Client: The target is a TIR domain-containing protein from Pseudomonadota.

Target sequence: MAESLFRIQTRTQFHEALLAAIEEAAYGGWPELRLCDGDYADWPLGDRRFVAALERWVTSRRRLVLLASTFDDVARRHARWVAWRKPWSHVVECRVNEEASELPCLLHAPGNLHLELVDRTTYRGTVSRERSDLVRGREIFDAVLQRSMPAFPATTAGL

Starting binder: NQEENLIKAIIYNIFRLEELIYLYRKYKKEGKKKKAEEAFEDIIKVLDAIEVFIEQLKEALKQ

Predicted complex (target, then binder):
Amino acid sequence: MAESLFRIQTRTQFHEALLAAIEEAAYGGWPELRLCDGDYADWPLGDRRFVAALERWVTSRRRLVLLASTFDDVARRHARWVAWRKPWSHVVECRVNEEASELPCLLHAPGNLHLELVDRTTYRGTVSRERSDLVRGREIFDAVLQRSMPAFPATTAGL
Amino acid sequence: NQEENLIKAIIYNIFRLEELIYLYRKYKKEGKKKKAEEAFEDIIKVLDAIEVFIEQLKEALKQ
């Protein structure tokens, strides 16, 4: 019986939870992954294992959405991810939301999984498959998405 | 242009590397094992990012 709720308490647990979510998405053929964070600076986006998991997950029928306040750190820190997503510009959508004072830190797979940090500085958060969390997670993401604009186009390498 | 942006990214990461090496040494001296471990992990990630950007710069210079 799969655990419906798991707590994140460290940076390592956060990184491994993100990787595990992408691996599960690849195994399960999940059609959509949604990410949100102010800057992704401390995310494992550019890590070899993380990009390899995305490569196993991605097909032309998938959708990956990244919401952020800025993509500067993605462009400067996560070189492997930036290179990886170039042929996938029809799958990967990057968007900026500058209206919110602080963006939530989350990974949401509609109908499947919601991963969220409640405290970015201590890496405290949860990974949940409970229906109430999946509904809440979708609503949180949709609210931020609604007031976002396209950003970080693949053809300019992040300029 | 692409070359200039790649150079800027490399320079950015070189400064990050210097800062992270300083922090690693500081945390080790202070006995802060968890913070030192995280700094070391970040050093490895920065070196990997620099390598990727250098590969991209080499390709850009072939044009």
């Amino acid at each position: 019986m799969a655990e419906s709720l798991f707590r994140i308490q460290t940076r390592t647990q956060f990184h491994e939870a993100l990787l595990a979510a992408i691996e599960e998405a690849a195994y399960g053929g999940w059609p959509e992954l949604r990410l949100c964070d102010g800057d992704y600076a401390d995310w494992p986006l550019g890590d070899r294992r993380f990009v390899a998991a995305l490569e196993r997950w991605v097909t032309s029928r998938r959708r990956l959405v990244l919401l952020a306040s800025t993509f500067d750190d993605v462009a400067r820190r996560h070189a492997r991810w930036v290179a990886w997503r170039k042929p996938w510009s029809h799958v990967v959508e990057c968007r900026v939301n500058e209206e919110a004072s602080e963006l939530p830190c989350l990974l949401h797979a509609p109908g499947n999984l919601h991963l969220e940090l409640v405290d970015r500085t201590t890496y405290r958060g949860t990974v949940s498959r409970e229906r109430s969390d999946l509904v809440r997670g979708r609503e949180i993401f949709d609210a931020v998405l609604q007031r976002s604009m396209p950003a970080f186009p693949a053809t300019t390498a992040g300029l | 242009n692409q070359e200039e942006n790649l150079i800027k990214a490399i320079i950015y990461n070189i400064f990050r590397l210097e800062e992270l090496i300083y922090l690693y040494r500081k945390y080790k001296k202070e006995g802060k094992k968890k913070k030192a471990e995280e700094a070391f992990e970040d050093i490895i990630k920065v070196l990997d990012a620099i390598e990727v950007f250098i590969e991209q710069l080499k390709e850009a210079l072939k044009q």

Consultant: All structures and changes in binding here are predicted, not measured.

Client: Assess whether E38→W/E41→V damages binding.

Consultant: It does; predicted binding suffers. On the binder's second helix, W38 still rests against target R11 but loses the backbone hydrogen bond, while V41 gives up the salt bridge to that arginine. Either loss could matter.

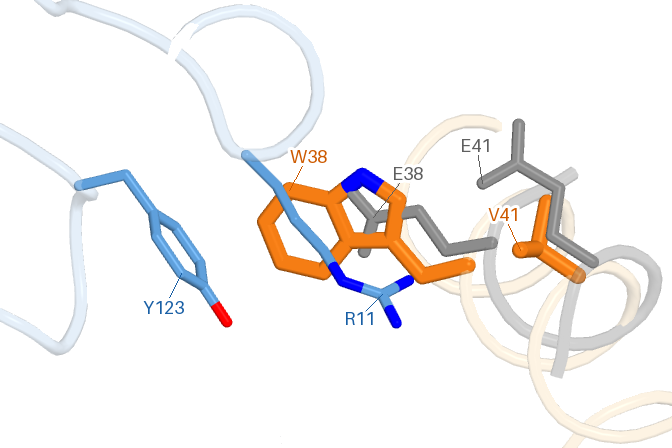
E38→W/E41→V near target R11 and Y123, with old side chains gray, new ones orange and target residues blue. Dashes in these pictures mark polar contacts in a single prediction; the text goes by what most predictions agree on, which may be fewer bonds.

Client: In which direction does V52→F/Q56→L push binding?

Consultant: Nowhere; the prediction stays put. Farther along that helix, F52 extends valine's contact with target A79 to R80 and A83, while L56 loses a marginal touch. There seems to be room for bulk, without clear reward.

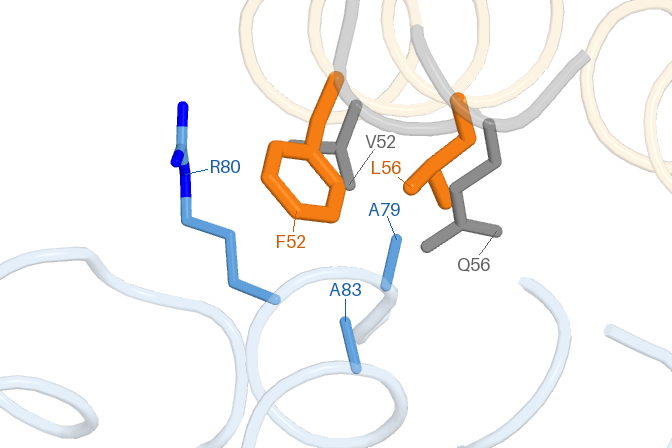
V52→F/Q56→L near target A79, R80 and A83.

Client: Give me a call on Q2→D/Y12→W/R16→E: keep, cut, or indifferent?

Consultant: Cut; predicted binding worsens. On the first helix, D2 reaches target A157, and E16 turns repulsion from target R77 into a salt bridge. W12 keeps tyrosine's packing on target R76 and R77 but loses its hydrogen bond. The contacts single out no culprit.

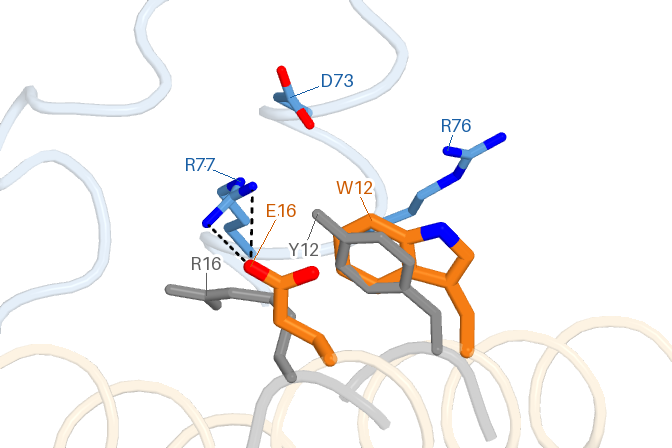
Y12→W/R16→E near target D73, R76 and R77.

Client: Does N13→K/R16→K/V52→A damage binding?

Consultant: It does; predicted binding falls sharply, and the binder has no reliable placement. In the parent sequence, N13 hydrogen-bonds to target R76's backbone and V52 covers target A79. Adding positive charge near arginines or shrinking that cover could be responsible.

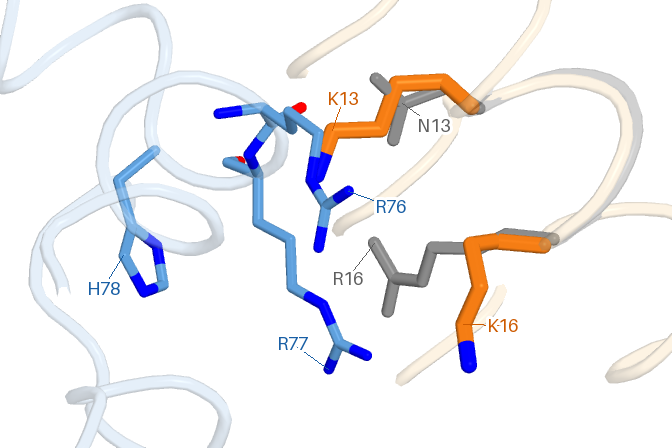
N13→K/R16→K laid onto the earlier pose, near target R76, R77 and H78.

Client: Which way does E41→H/A49→S/F53→I push binding?

Consultant: Downward, in the prediction. S49 gains a hydrogen bond to target R77's backbone, but I53 keeps only target A79, losing R76. Binder positions 41 and 38 both let go of target R11, which may outweigh the gain.

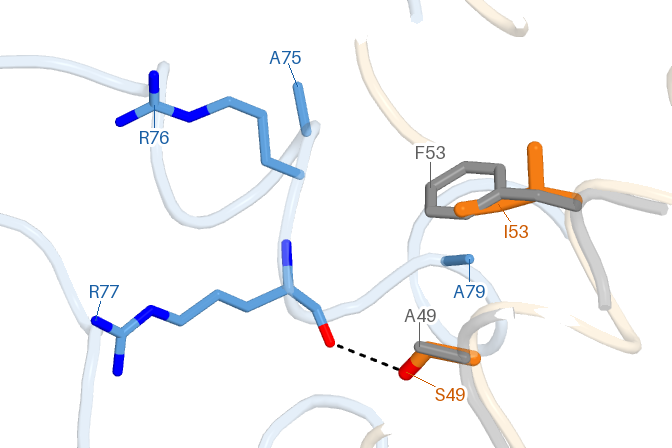
A49→S/F53→I near target R76, R77 and A79.

Client: Your call on Q2→R/V52→S/F53→D?

Consultant: Cut; predicted binding is far worse, and no dependable pose emerges. Q2 has no steady contact to lose, so I suspect the polar replacements for V52 and F53, which remove the hydrophobic cover over target A79.

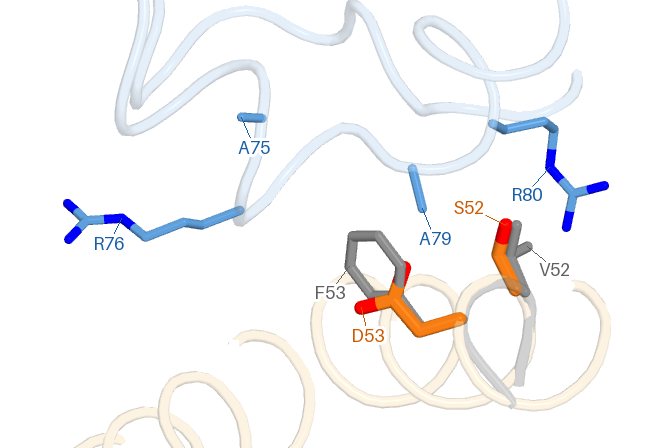
V52→S/F53→D laid onto the earlier pose, near target R76, A79 and R80.

Client: Assess whether A9→L/E38→Y hurts binding.

Consultant: It doesn't; predicted binding improves, and this becomes the parent sequence. On the first helix, L9 reaches target R76, which alanine does not. Y38 keeps glutamate's contacts with target R11 and adds a hydrogen bond to its backbone. Either mutation may help.

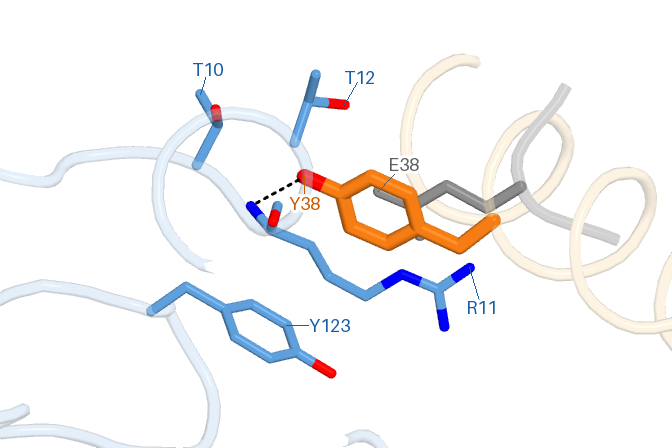
E38→Y near target T10, R11 and Y123.

Client: Where does K34→Q/A49→N take binding?

Consultant: Upward, by prediction, so both carry forward. Position 34 only grazes target T10 either way. Where alanine barely reaches, N49 hydrogen-bonds to the backbone of target R76 and A79 and lies against R77. That makes its amide the likelier contributor, although binder K45 loses its packing on target D47.

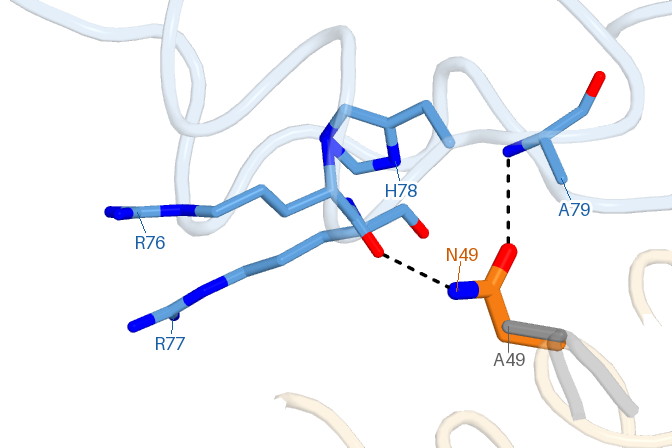
A49→N near target R76, R77 and A79.

Client: Keep or cut L9→I/E41→L?

Consultant: Cut; predicted binding drops steeply. I9 still meets target R76 and adds L159, but L41 cannot replace the salt bridge to target R11. Binder Y38 also loses a contact it has with target Y123.

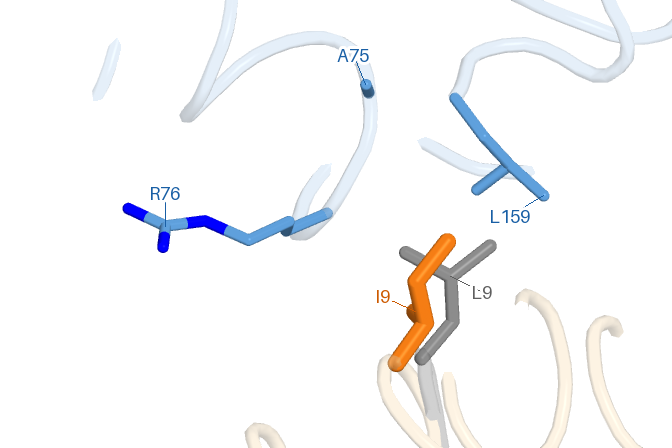
L9→I near target A75, R76 and L159.

Client: Does L9→I/Y12→F damage binding?

Consultant: It does, severely, in the prediction. Both residues still lie against target R76, but F12 lacks the hydroxyl for hydrogen bonding to target R77. Isoleucine's branching near the backbone may also suit this helix less well than leucine's shape.

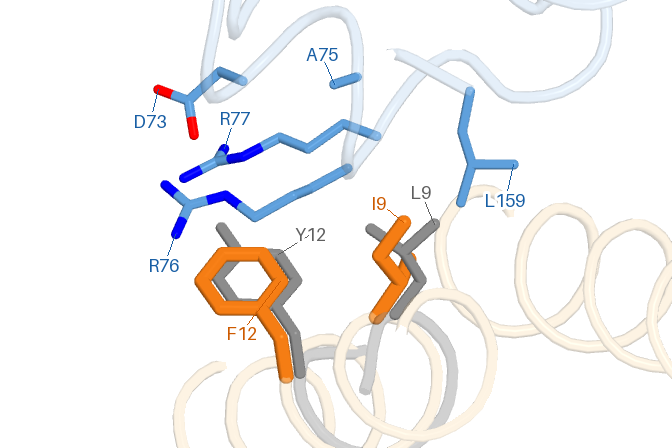
L9→I/Y12→F near target R76, R77 and L159.

Client: In which direction does L9→I/E41→R push binding?

Consultant: Far downward, as modelled. I9 stays on target R76. R41 trades the salt bridge with target R11 for a hydrogen bond to target T12, and binder Y38 loses its backbone bond to R11 and its packing on target Y123. L9→I recurs in these steep losses, but never alone, so its share is uncertain.

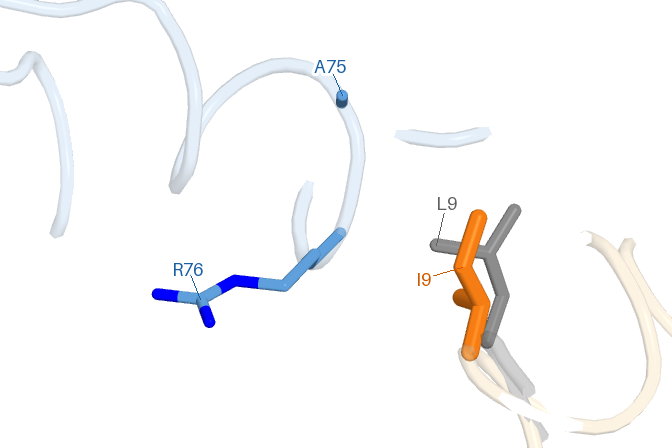
L9→I near target A75 and R76.

Client: Give me a call on N5→T/Y12→W/K45→Y.

Consultant: Keep; predicted binding improves, making this the parent sequence. T5 picks up target L159, and W12 swaps a hydrogen bond to target R77 for packing. Y45 gives up lysine's salt bridge to target D47 and hydrogen bond to H15, but escapes repulsion from R11. It lies along target G46, D47 and H78, hydrogen-bonding to H78 and the G46 backbone. The credit cannot be divided.

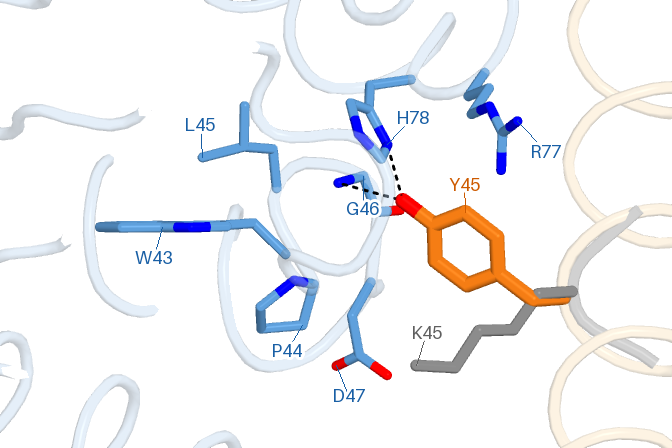
K45→Y near target G46, D47 and H78.

Client: Assess whether E51→W/V52→N damages binding.

Consultant: It does; predicted binding suffers badly. W51 loses a faint contact with target R48, while N52 touches target A79 and R80 just as valine does. The contacts explain little, though burying a polar amide there may be costly.

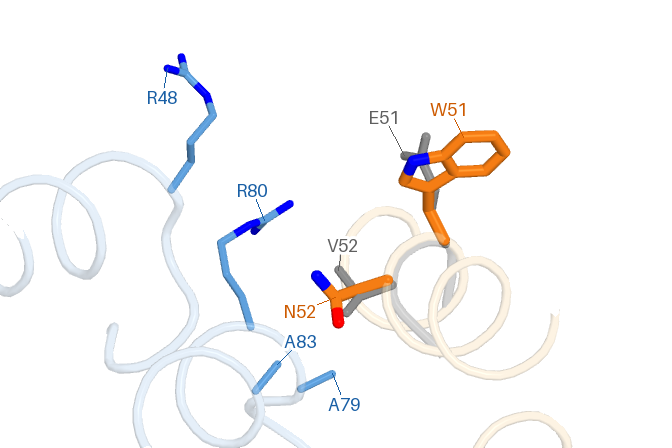
E51→W/V52→N near target R48, A79 and R80.

Client: Which way does Q2→D/F53→Y move binding?

Consultant: Downward, by prediction. D2 loses a light touch on target G158. Y53 keeps target A79 and hydrogen-bonds to A75's backbone, but leaves R76. Q2→D also appears in an earlier losing variant, so tyrosine cannot take all the blame.

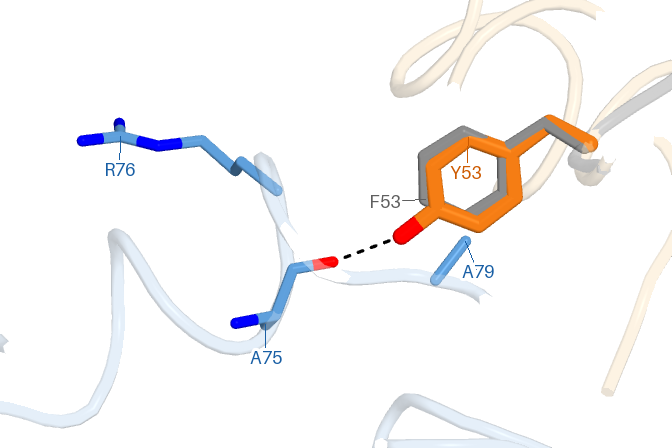
F53→Y near target A75, R76 and A79.

Client: Y45→A/F53→L: keep, cut, or indifferent?

Consultant: Indifferent; predicted binding is flat, so the parent sequence stands. A45 sheds all of tyrosine's contacts and L53 keeps only target A79, while binder L6 gains target L159. Unless that compensates, Y45 matters less than its contacts suggest, and so does position 53's reach to target R76.

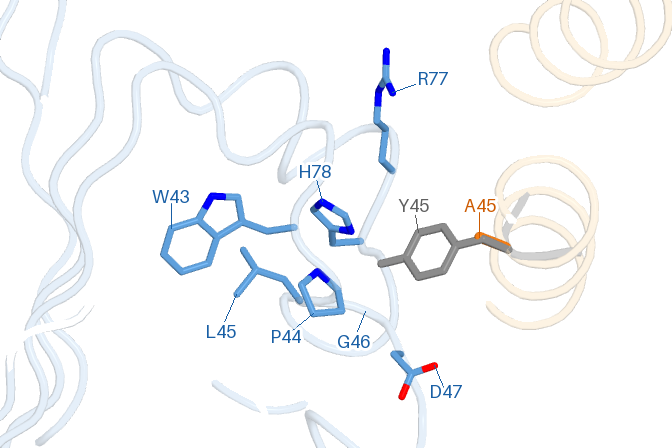
Y45→A near target G46, D47 and H78.

Client: Does L9→V/Y38→W/D48→A hurt binding?

Consultant: It does; predicted binding suffers. V9 keeps target R76 but loses L159, which leucine now reaches. W38 adds target T10 but drops the hydrogen bond to R11's backbone. A48 forfeits the salt bridges to target R48 and R80. Each loss could contribute.

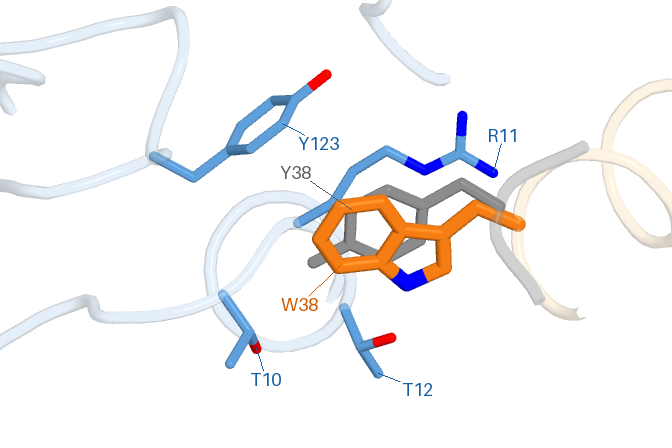
Y38→W near target T10, R11 and Y123.

Client: In which direction does Q2→L/R16→K push binding?

Consultant: Nowhere; the prediction holds steady, and neither mutation carries forward. L2 settles against target L159, where glutamine only grazes G158. K16, like arginine, leaves a positive charge near target R77. This tolerance suggests the earlier collapse involving R16→K owes more to N13→K or V52→A.

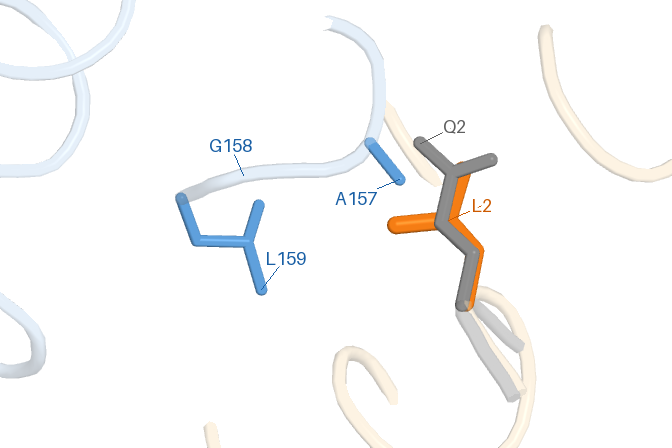
Q2→L near target A157, G158 and L159.

Client: Which design is best overall?

Consultant: The parent sequence carrying N5→T/A9→L/Y12→W/K34→Q/E38→Y/K45→Y/A49→N. It is predicted to bind far better than the start, with a confidently modelled interface.

Final binder: NQEETLIKLIIWNIFRLEELIYLYRKYKKEGKKQKAEYAFEDIIYVLDNIEVFIEQLKEALKQ

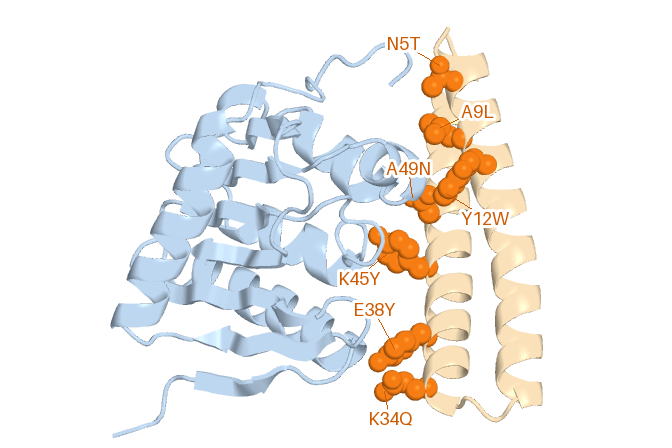
The final complex, with the target pale blue, the binder pale orange and side chains changed from the start as orange spheres.

Client: What does this target want from a binder?

Consultant: The predictions favor acids facing its arginines: binder E41 and D42 at target R11, and binder D48 at target R48 and R80. They also favor hydrogen bonds to the target's backbone from binder N13, Y38 and N49. For packing, they favor binder L9 and W12 against target R76, and hydrophobic residues at 52 and 53 over target A79. Valine or phenylalanine serves at 52, and phenylalanine or leucine at 53. Binder Y45 appears replaceable.

Avoid replacing E41, branching position 9 near the backbone, or making 52 or 53 polar. Every variant with such a change fares worse in the predictions, though always alongside other mutations, so these are patterns rather than isolated effects.